The target is a TfoX N-terminal domain-containing protein from Flavobacteriales, possibly a single domain of it.

Target sequence: MAKVIIDIPEVELALYNQLISENTQIERKGKTMPYTAINGHMFSFLDKTGTMALRLSEKDRTLFIDTFNTQLMTQHGRVMKDFVEIPNTLLKEGKKLAIYLQKSADYTASLKPKPSKK

Starting minibinder sequence: QNLSKADINLLNELEIILKRMRRRLKKGEGPPDVQEILEYKAWLEEILDKNPNSKKAQILLEEFQDLLKEIEKQQ

The two are predicted to dock like this:
Amino acid sequence: MAKVIIDIPEVELALYNQLISENTQIERKGKTMPYTAINGHMFSFLDKTGTMALRLSEKDRTLFIDTFNTQLMTQHGRVMKDFVEIPNTLLKEGKKLAIYLQKSADYTASLKPKPSKK
Amino acid sequence: QNLSKADINLLNELEIILKRMRRRLKKGEGPPDVQEILEYKAWLEEILDKNPNSKKAQILLEEFQDLLKEIEKQQ
């Protein structure tokens, strides 16, 4: 148990890890905050409360918020304008959520690489 | 292992960015973008994964973590 510094809720961590592991093109990263990234752009993460966030295009983000009655993610008291909050009910629906994870990955892959990590 | 040239350049850029963010916050010119800070932390963690003994990367990661705490306190 060498890396247990922040105690993320176990159920949500397992659901997030399972969601990511089922996509062979995506690597789960992070030591203190689990996340995924493409070309230096973070597109999903799981925070210390067990709440998942997902980067989406403006069009998909707007539709997602309306469809799932959710909102933009907030971290450290600040709104993250590119990320939606994933309701825990949807986190439990991994097959449905995987569709949006793929949309997020595709969108993020279209962004200009930064910082030169290629 | 030695840091790559790209990683050295990134660390130098992040140091400049951090100083600018701290200066702007001190002057009350609006809080730094948390989304950017989370990405910078992720980049630093990736550098540390490849080069765990980089003191500059360790210090920068800690400083961005401290900046997030300061931003949260100003709510």
């Amino acid at each position: 148990m060498a890396k247990v510094i922040i105690d993320i809720p176990e159920v949500e961590l397992a659901l997030y890890n399972q969601l990511i592991s089922e996509n062979t093109q995506i690597e789960r990263k992070g030591k203190t905050m689990p996340y995924t990234a493409i070309n230096g752009h973070m597109f999903s993460f799981l925070d210390k409360t067990g709440t998942m966030a997902l980067r989406l295009s403006e069009k998909d983000r707007t539709l997602f918020i309306d469809t799932f009655n959710t909102q933009l993610m907030t971290q450290h008291g600040r709104v993250m304008k590119d990320f939606v909050e994933i309701p825990n009910t949807l986190l439990k629906e991994g097959k449905k959520l995987a569709i949006y994870l793929q949309k997020s990955a595709d969108y993020t892959a279209s962004l200009k690489p930064k910082p030169s990590k290629k | 292992q030695n840091l790559s040239k790209a990683d050295i350049n990134l660390l130098n850029e992040l140091e400049i960015i951090l100083k600018r963010m701290r200066r702007r916050l001190k002057k009350g010119e609006g809080p730094p973008d948390v989304q950017e800070i989370l990405e910078y932390k992720a980049w630093l963690e990736e550098i540390l994964d490849k080069n765990p003994n980089s003191k500059k990367a360790q210090i920068l990661l800690e400083e961005f973590q401290d900046l997030l705490k300061e931003i949260e306190k100003q709510q």

All structures and binding changes described here are computed predictions, not measurements.

## Variant 1: position 32

Replacing binder loop residue Pro32 with Lys is predicted to improve binding. The proline has no steady contact, and the lysine only grazes target Arg78 and Val79. Elsewhere, binder Trp43 gains target Lys117 and binder Glu45 gains target Thr32, while binder Leu10 and Gln35 lose target Pro115 and Asp82, respectively. The benefit may therefore be indirect, perhaps through a freer loop. This variant becomes the incumbent, the best design so far.

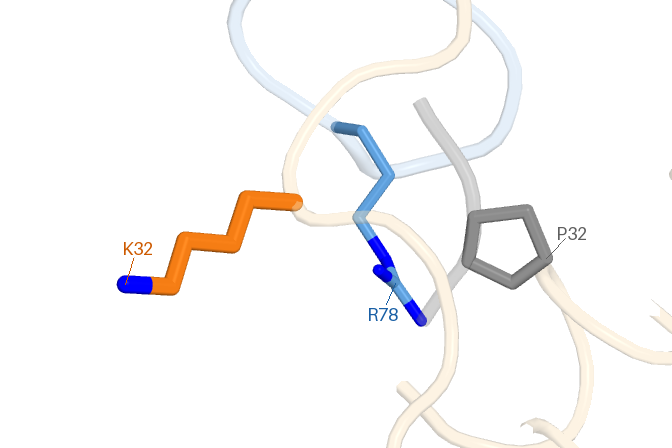
Pro32 to Lys near target Arg78, with the old binder laid onto the new pose; old side chains are gray, new ones orange and target residues blue. Here and below, any dashes link polar atoms that lie close in one sampled model; the text follows the consensus of the predictions, so the two can differ.

## Variant 2: positions 32 and 39

Binder Lys32 to Leu with Glu39 to Ala is computed to be strongly unfavorable. In the incumbent, Glu39 on helix 2 packs against target Met42, hydrogen-bonds to its backbone and forms a salt bridge with target Lys114. Alanine cannot supply those polar interactions, a plausible cause, but the variant cannot be placed reliably and the replacements are not separated.

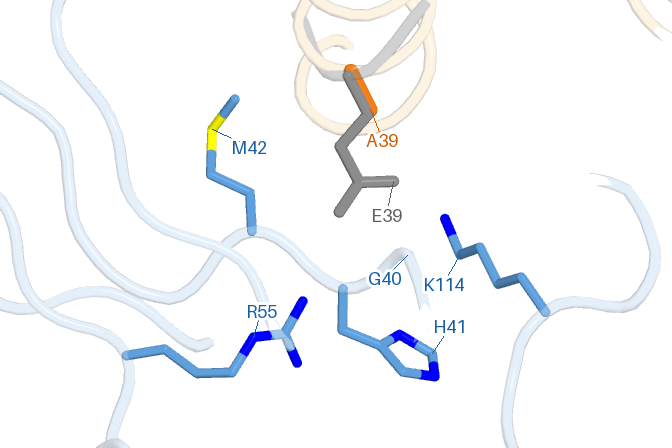
Glu39 to Ala, laid onto the earlier pose, with target His41, Met42, Arg55 and Lys114.

## Variant 3: positions 34 and 35

Val34 to Ile and Gln35 to Tyr, both on binder helix 2, are together expected to hurt. Residue 34 keeps target Arg78 but trades target Gln75 for Met80. The tyrosine retains target Met80 and Phe83 and also reaches Arg55. The added bulk may fit poorly despite its wider reach, so the incumbent stays.

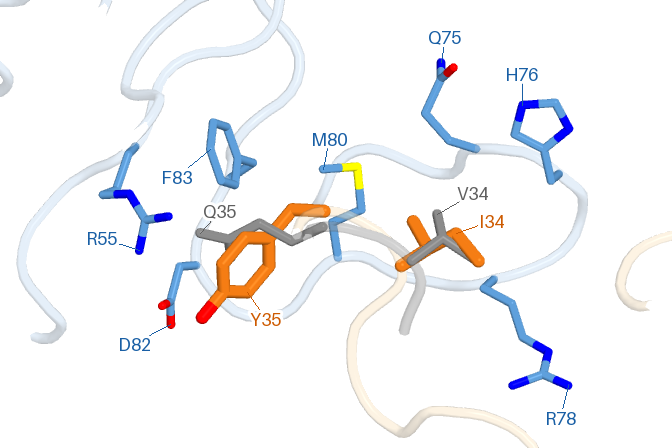
Gln35 to Tyr and Val34 to Ile, with target Arg55, Gln75, Arg78, Met80 and Phe83.

## Variant 4: positions 33 and 52

Two binder loop replacements, Asp33 to Glu and Pro52 to Tyr, are predicted to impair binding. Asp33 lightly touches target Arg78 through Lys81, and Pro52 brushes target Met1, whereas neither new residue holds a contact. Binder Trp43 and Glu46 also lose target Lys117.

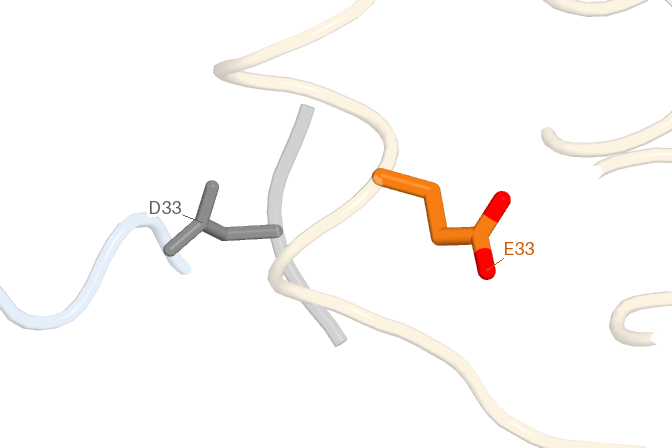
Asp33 to Glu, with the old binder laid onto the new pose and no target residue close enough to draw.

## Variant 5: position 42

Ala42 to Val, on binder helix 2, is expected to hurt considerably. Both residues pack against Tyr35 on a target strand, so the contacts do not explain the loss. The incumbent keeps its alanine.

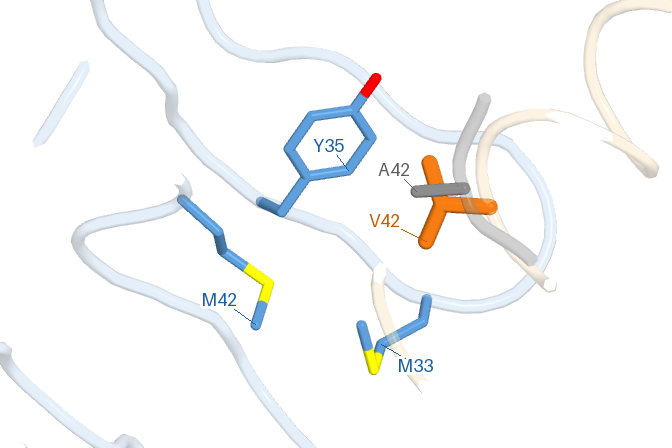
Ala42 to Val, with target Met33, Tyr35 and Met42.

## Variant 6: position 75

Gln75 to Asn, at the binder's C-terminus, is predicted to leave binding about unchanged. Glutamine packs against target Gly77, while the shorter amide only skims Gly77 and Arg78. This terminal contact seems to matter little, and the replacement is not kept.

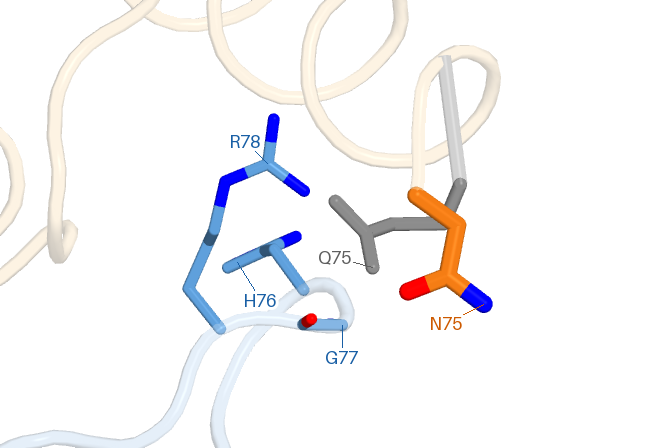
Gln75 to Asn, with target His76, Gly77 and Arg78.

## Variant 7: position 38

On binder helix 2, Leu38 to Val is computed to be unfavorable. Leucine packs against target Phe45, Gln75 and Met80. Valine keeps Met80 and picks up Met33 and Met42, but is probably too short to reach Phe45 and Gln75. New contacts from binder Asp33 and Gln35 to the target loop around Lys81 do not compensate.

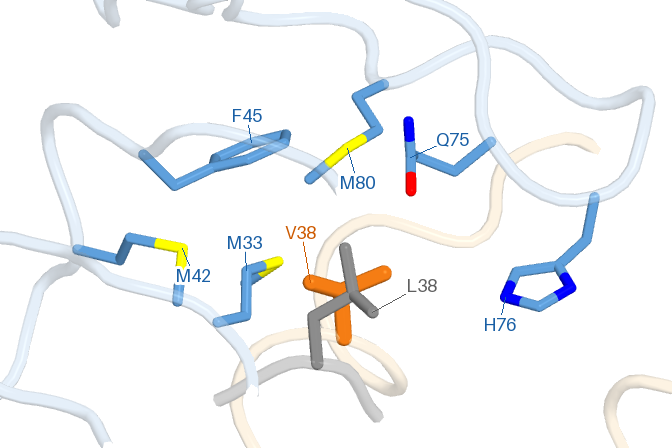
Leu38 to Val, with target Met33, Met42, Phe45, Gln75 and Met80.

## Variant 8: positions 26, 38 and 39

Binder Lys26 to Arg, Leu38 to Tyr and Glu39 to Asn are together predicted to impair binding severely. Residue 26, on helix 1, has no steady contact in either form. The binder docks differently, with Tyr38 against target Tyr35, Ala37, Gly40 and Met42, and Asn39 against target Met80. As in variant 2, Glu39 is removed, suggesting that it helps set the pose, though neither variant isolates it.

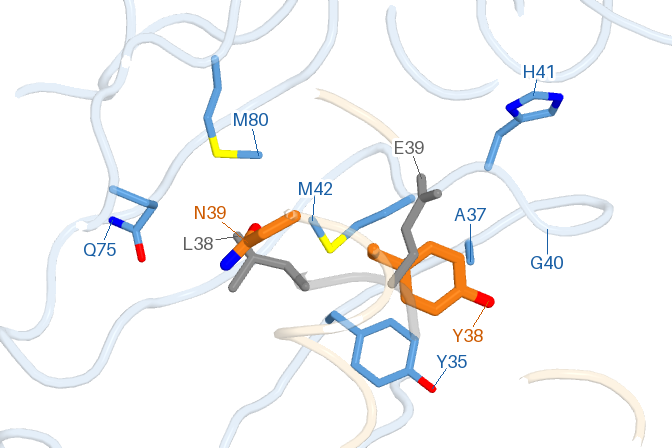
Leu38 to Tyr and Glu39 to Asn, with target Tyr35, Ala37, Gly40, Met42 and Met80.

## Variant 9: position 38

Binder Leu38 to Trp is expected to hurt. The indole keeps target Phe45, Gln75 and Met80 and adds Met33. Binder Val34 and Gln35 gain hydrogen bonds to the target backbone, while binder Trp43 loses target Lys117. The fused ring may be an awkward shape for this site, although the contacts give no clear cause.

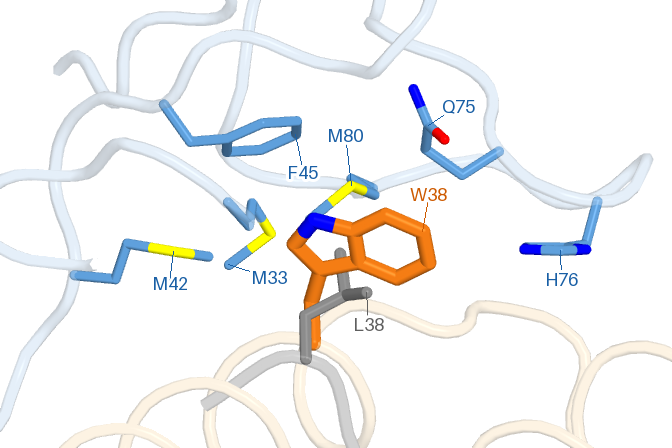
Leu38 to Trp, with target Met33, Phe45, Gln75 and Met80.

## Variant 10: positions 45 and 61

Combining binder Glu45 to Lys with Leu61 to Ala is computed to be highly unfavorable. Glu45, on helix 2, packs against and hydrogen-bonds to target Thr32, while lysine makes no steady contact and may be repelled by nearby target Lys31. Residue 61, on helix 3, lies off the interface, but shrinking it could loosen the binder's own packing.

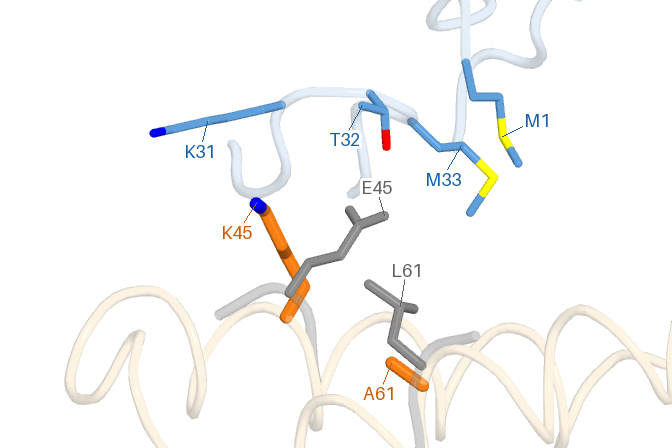
Glu45 to Lys and Leu61 to Ala, with target Lys31, Thr32 and Met33.

## Variant 11: positions 34 and 41

A large impairment of binding is predicted for binder Val34 to Met with Lys41 to Glu. Methionine keeps target Arg78 and adds His76 and Met80, but loses target Gln75. Residue 41, also on helix 2, has no steady contact with either charge. Together with variant 3, this suggests that position 34 suits a small side chain, though neither tests it alone.

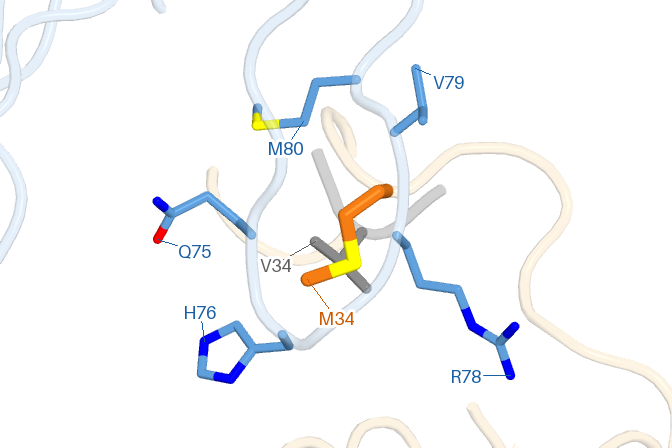
Val34 to Met, with target Gln75, His76, Arg78 and Met80.

## Variant 12: position 48

Leu48 to Ile, on binder helix 2, is computed to be roughly neutral. Only a glancing contact with target Met1 disappears, consistent with a conservative change at the interface's edge. The incumbent is retained.

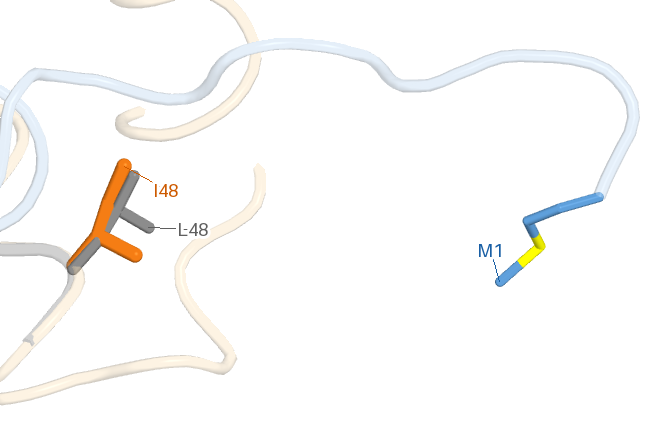
Leu48 to Ile, with target Met1.

## Variant 13: position 10

Leu10 to Phe, on binder helix 1, is predicted to impair binding. Leucine only brushes Ser116 in the target's C-terminal tail, whereas phenylalanine packs against it. The closer contact does not explain the loss, though a small polar residue probably offers an aromatic ring little.

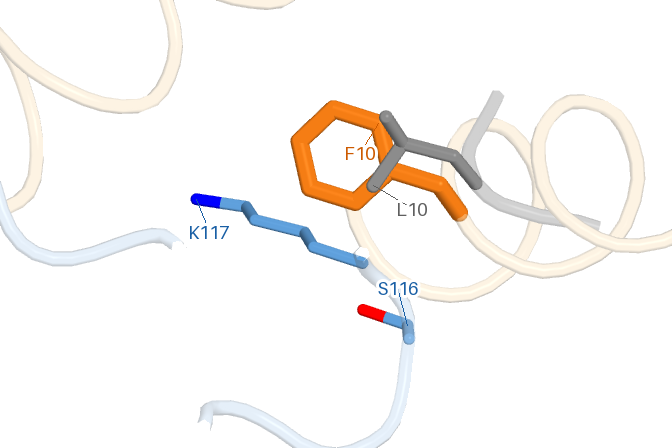
Leu10 to Phe, with target Ser116 and Lys117.

## Variant 14: positions 46 and 74

Binder Glu46 to Thr on helix 2, with Gln74 to Leu on helix 3, is expected to hurt. Threonine exchanges a salt bridge to target Lys117 for a hydrogen bond to target Tyr35, and residue 74 still just grazes target Arg78. Binder Trp43, Glu45 and Gln75 also lose packing. Removing an acid from a lysine-rich neighborhood may contribute.

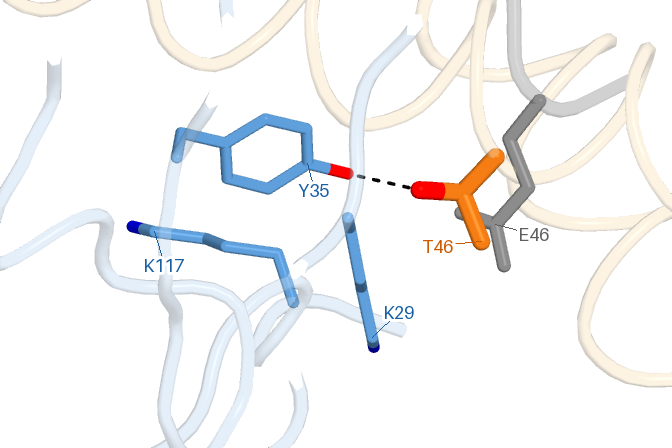
Glu46 to Thr, with target Lys29, Tyr35 and Lys117.

## Variant 15: positions 72 and 74

On binder helix 3, Glu72 to Met with Gln74 to Asn is computed to be very unfavorable. Methionine keeps target His76 and adds Gly77, while asparagine gives up a slight touch on target Arg78. Binder Trp43 and Glu46 lose target Lys117. Reduced negative charge may matter, but the local contacts hardly explain so large an effect.

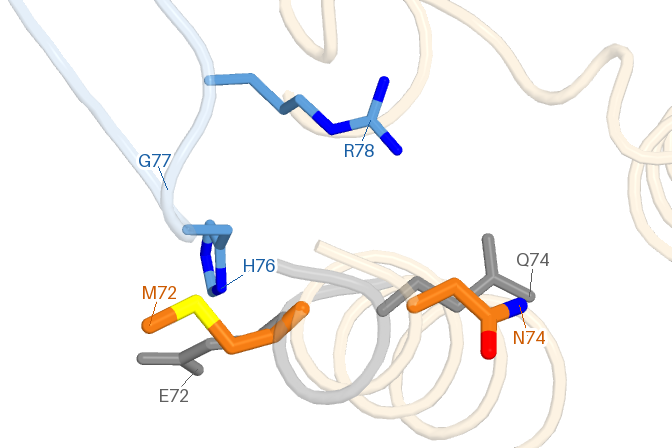
Glu72 to Met and Gln74 to Asn, with target His76, Gly77 and Arg78.

## Variant 16: positions 31 and 32

In the binder loop, Pro31 to Ala with Lys32 to Glu is predicted to impair binding. The backbone hydrogen bond from Pro31 to target Arg78 gives way to simple packing, and Glu32 holds no contact despite the basic residues nearby. Proline may position the backbone for that bond. The incumbent remains variant 1.

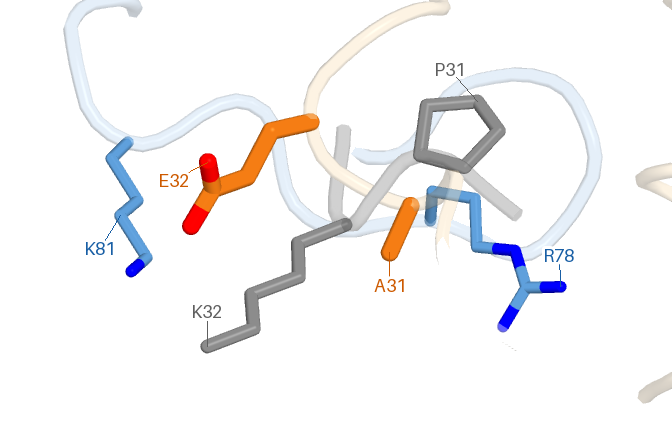
Pro31 to Ala and Lys32 to Glu, with target Arg78 and Lys81.

## Variant 17: positions 38 and 41

Binder Leu38 to Tyr with Lys41 to Glu is computed to be favorable. Tyrosine keeps target Phe45, Gln75 and Met80, adds Met33, Met42 and His76, and hydrogen-bonds to Gln75 and His76. A ring with a hydroxyl tip appears to suit this hydrophobic site and its polar rim. Binder Asp33 and Trp43 also gain hydrogen bonds to the backbone of target Lys81 and Gly40, respectively.

Glu41 makes no steady contact but may complement the target's positive charge, so the credit cannot be divided. Both replacements appeared earlier in unfavorable combinations, and here Glu39 and Val34 are intact. This variant becomes the incumbent.

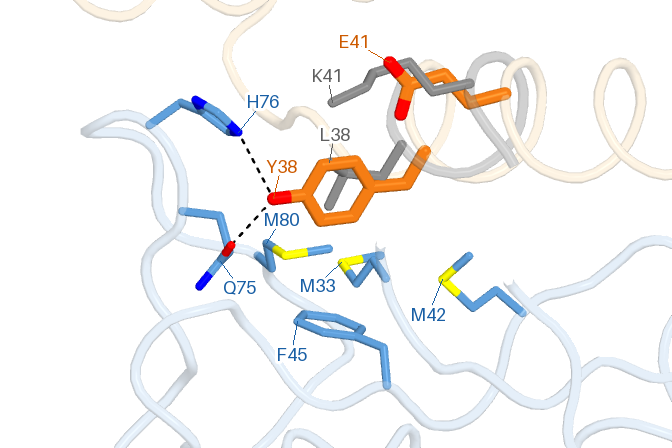
Leu38 to Tyr and Lys41 to Glu, with target Met33, Met42, Phe45, Gln75, His76 and Met80.

## Variant 18: positions 35, 42 and 46

Gln35 to Leu, Ala42 to Val and Glu46 to Asp, all on binder helix 2, are together expected to help. Leucine offers a nonpolar surface to target Met80 and Phe83, the glutamine's former partners. Valine extends its packing from target Tyr35 to Ala37 and Met42. Aspartate keeps a salt bridge with target Lys29 but drops Lys117. Binder Glu45 gains a hydrogen bond to target Tyr35, while binder Glu39 loses target Lys114.

Val42 alone was strongly unfavorable in variant 5, so its effect may depend on its neighbors, or the other replacements may outweigh it. All three enter the new incumbent.

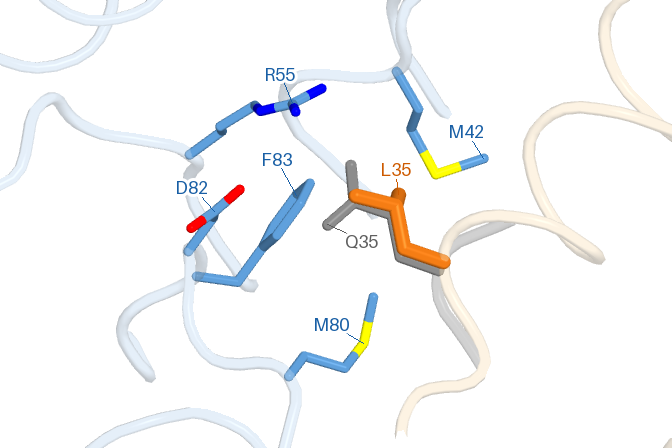
Gln35 to Leu, with target Met42, Arg55, Met80, Asp82 and Phe83.

## Variant 19: positions 30, 61 and 74

Binder Gly30 to Leu, Leu61 to Phe and Gln74 to His are together predicted to impair binding sharply. Leu30, in the loop, packs against target Arg78, which glycine only grazes. His74 still just brushes Arg78, and residue 61 stays off the interface. The pose shifts, separating binder Leu10, Asp33 and Val34 from target Pro115, Met80 and His76, respectively. Lost loop flexibility or crowding within the binder could be responsible, and the incumbent stands.

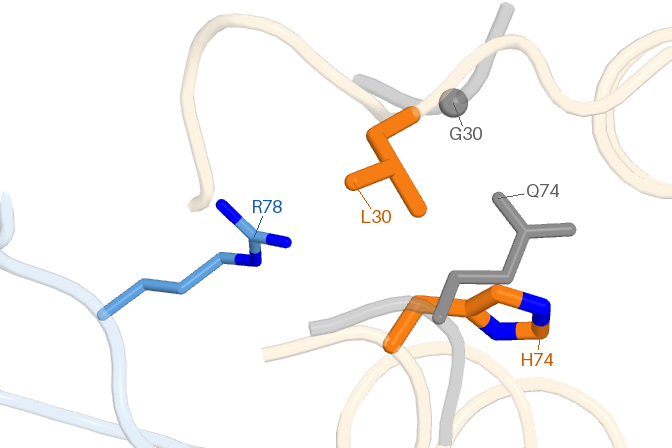
Gln74 to His and Gly30 to Leu near target Arg78, with the old binder laid onto the new pose.

## What the predictions favor

The best design is variant 18, which carries Lys32, Leu35, Tyr38, Glu41, Val42 and Asp46. It is predicted to bind far better than the starting design, with a confidently modelled interface.

Final sequence: QNLSKADINLLNELEIILKRMRRRLKKGEGPKDVLEIYEYEVWLEDILDKNPNSKKAQILLEEFQDLLKEIEKQQ

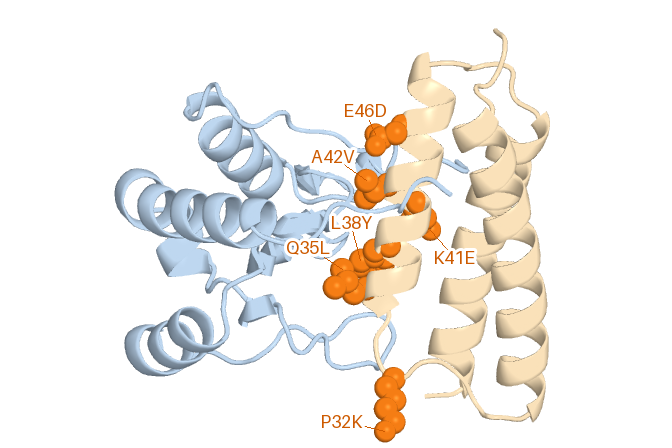
The final complex, with the target pale blue, the binder pale orange and side chains that differ from the start as orange spheres.

Binder helix 2 carries most of the interface. The predictions favor tyrosine at position 38, packing among target Met33, Met42, Phe45 and Met80 and hydrogen-bonding to target Gln75 and His76. Around it they favor modest nonpolar side chains: binder Val34 against target His76, Arg78 and Met80, binder Leu35 against target Met80 and Phe83 and, in this combination, binder Val42 against target Tyr35 and Ala37. Binder Trp43, never varied, lies against target Gly40, Lys114 and Pro115.

Acids suit the surrounding surface. Binder Glu39 engages target Arg55 and the Met42 backbone, while binder Glu45, Asp46, Asp49 and Glu72 meet target Tyr35, Lys29, Lys31 and His76, respectively. The binder loop does best with Pro31 bonded to target Arg78 and lysine at position 32.

The predictions argue against valine or tryptophan at binder position 38 and phenylalanine at 10. Less certainly, because these changes came in combinations, they discourage enlarging Val34, an aromatic at 35, altering Gly30 or Leu61, and removing the acids at 39, 45, 46 or 72.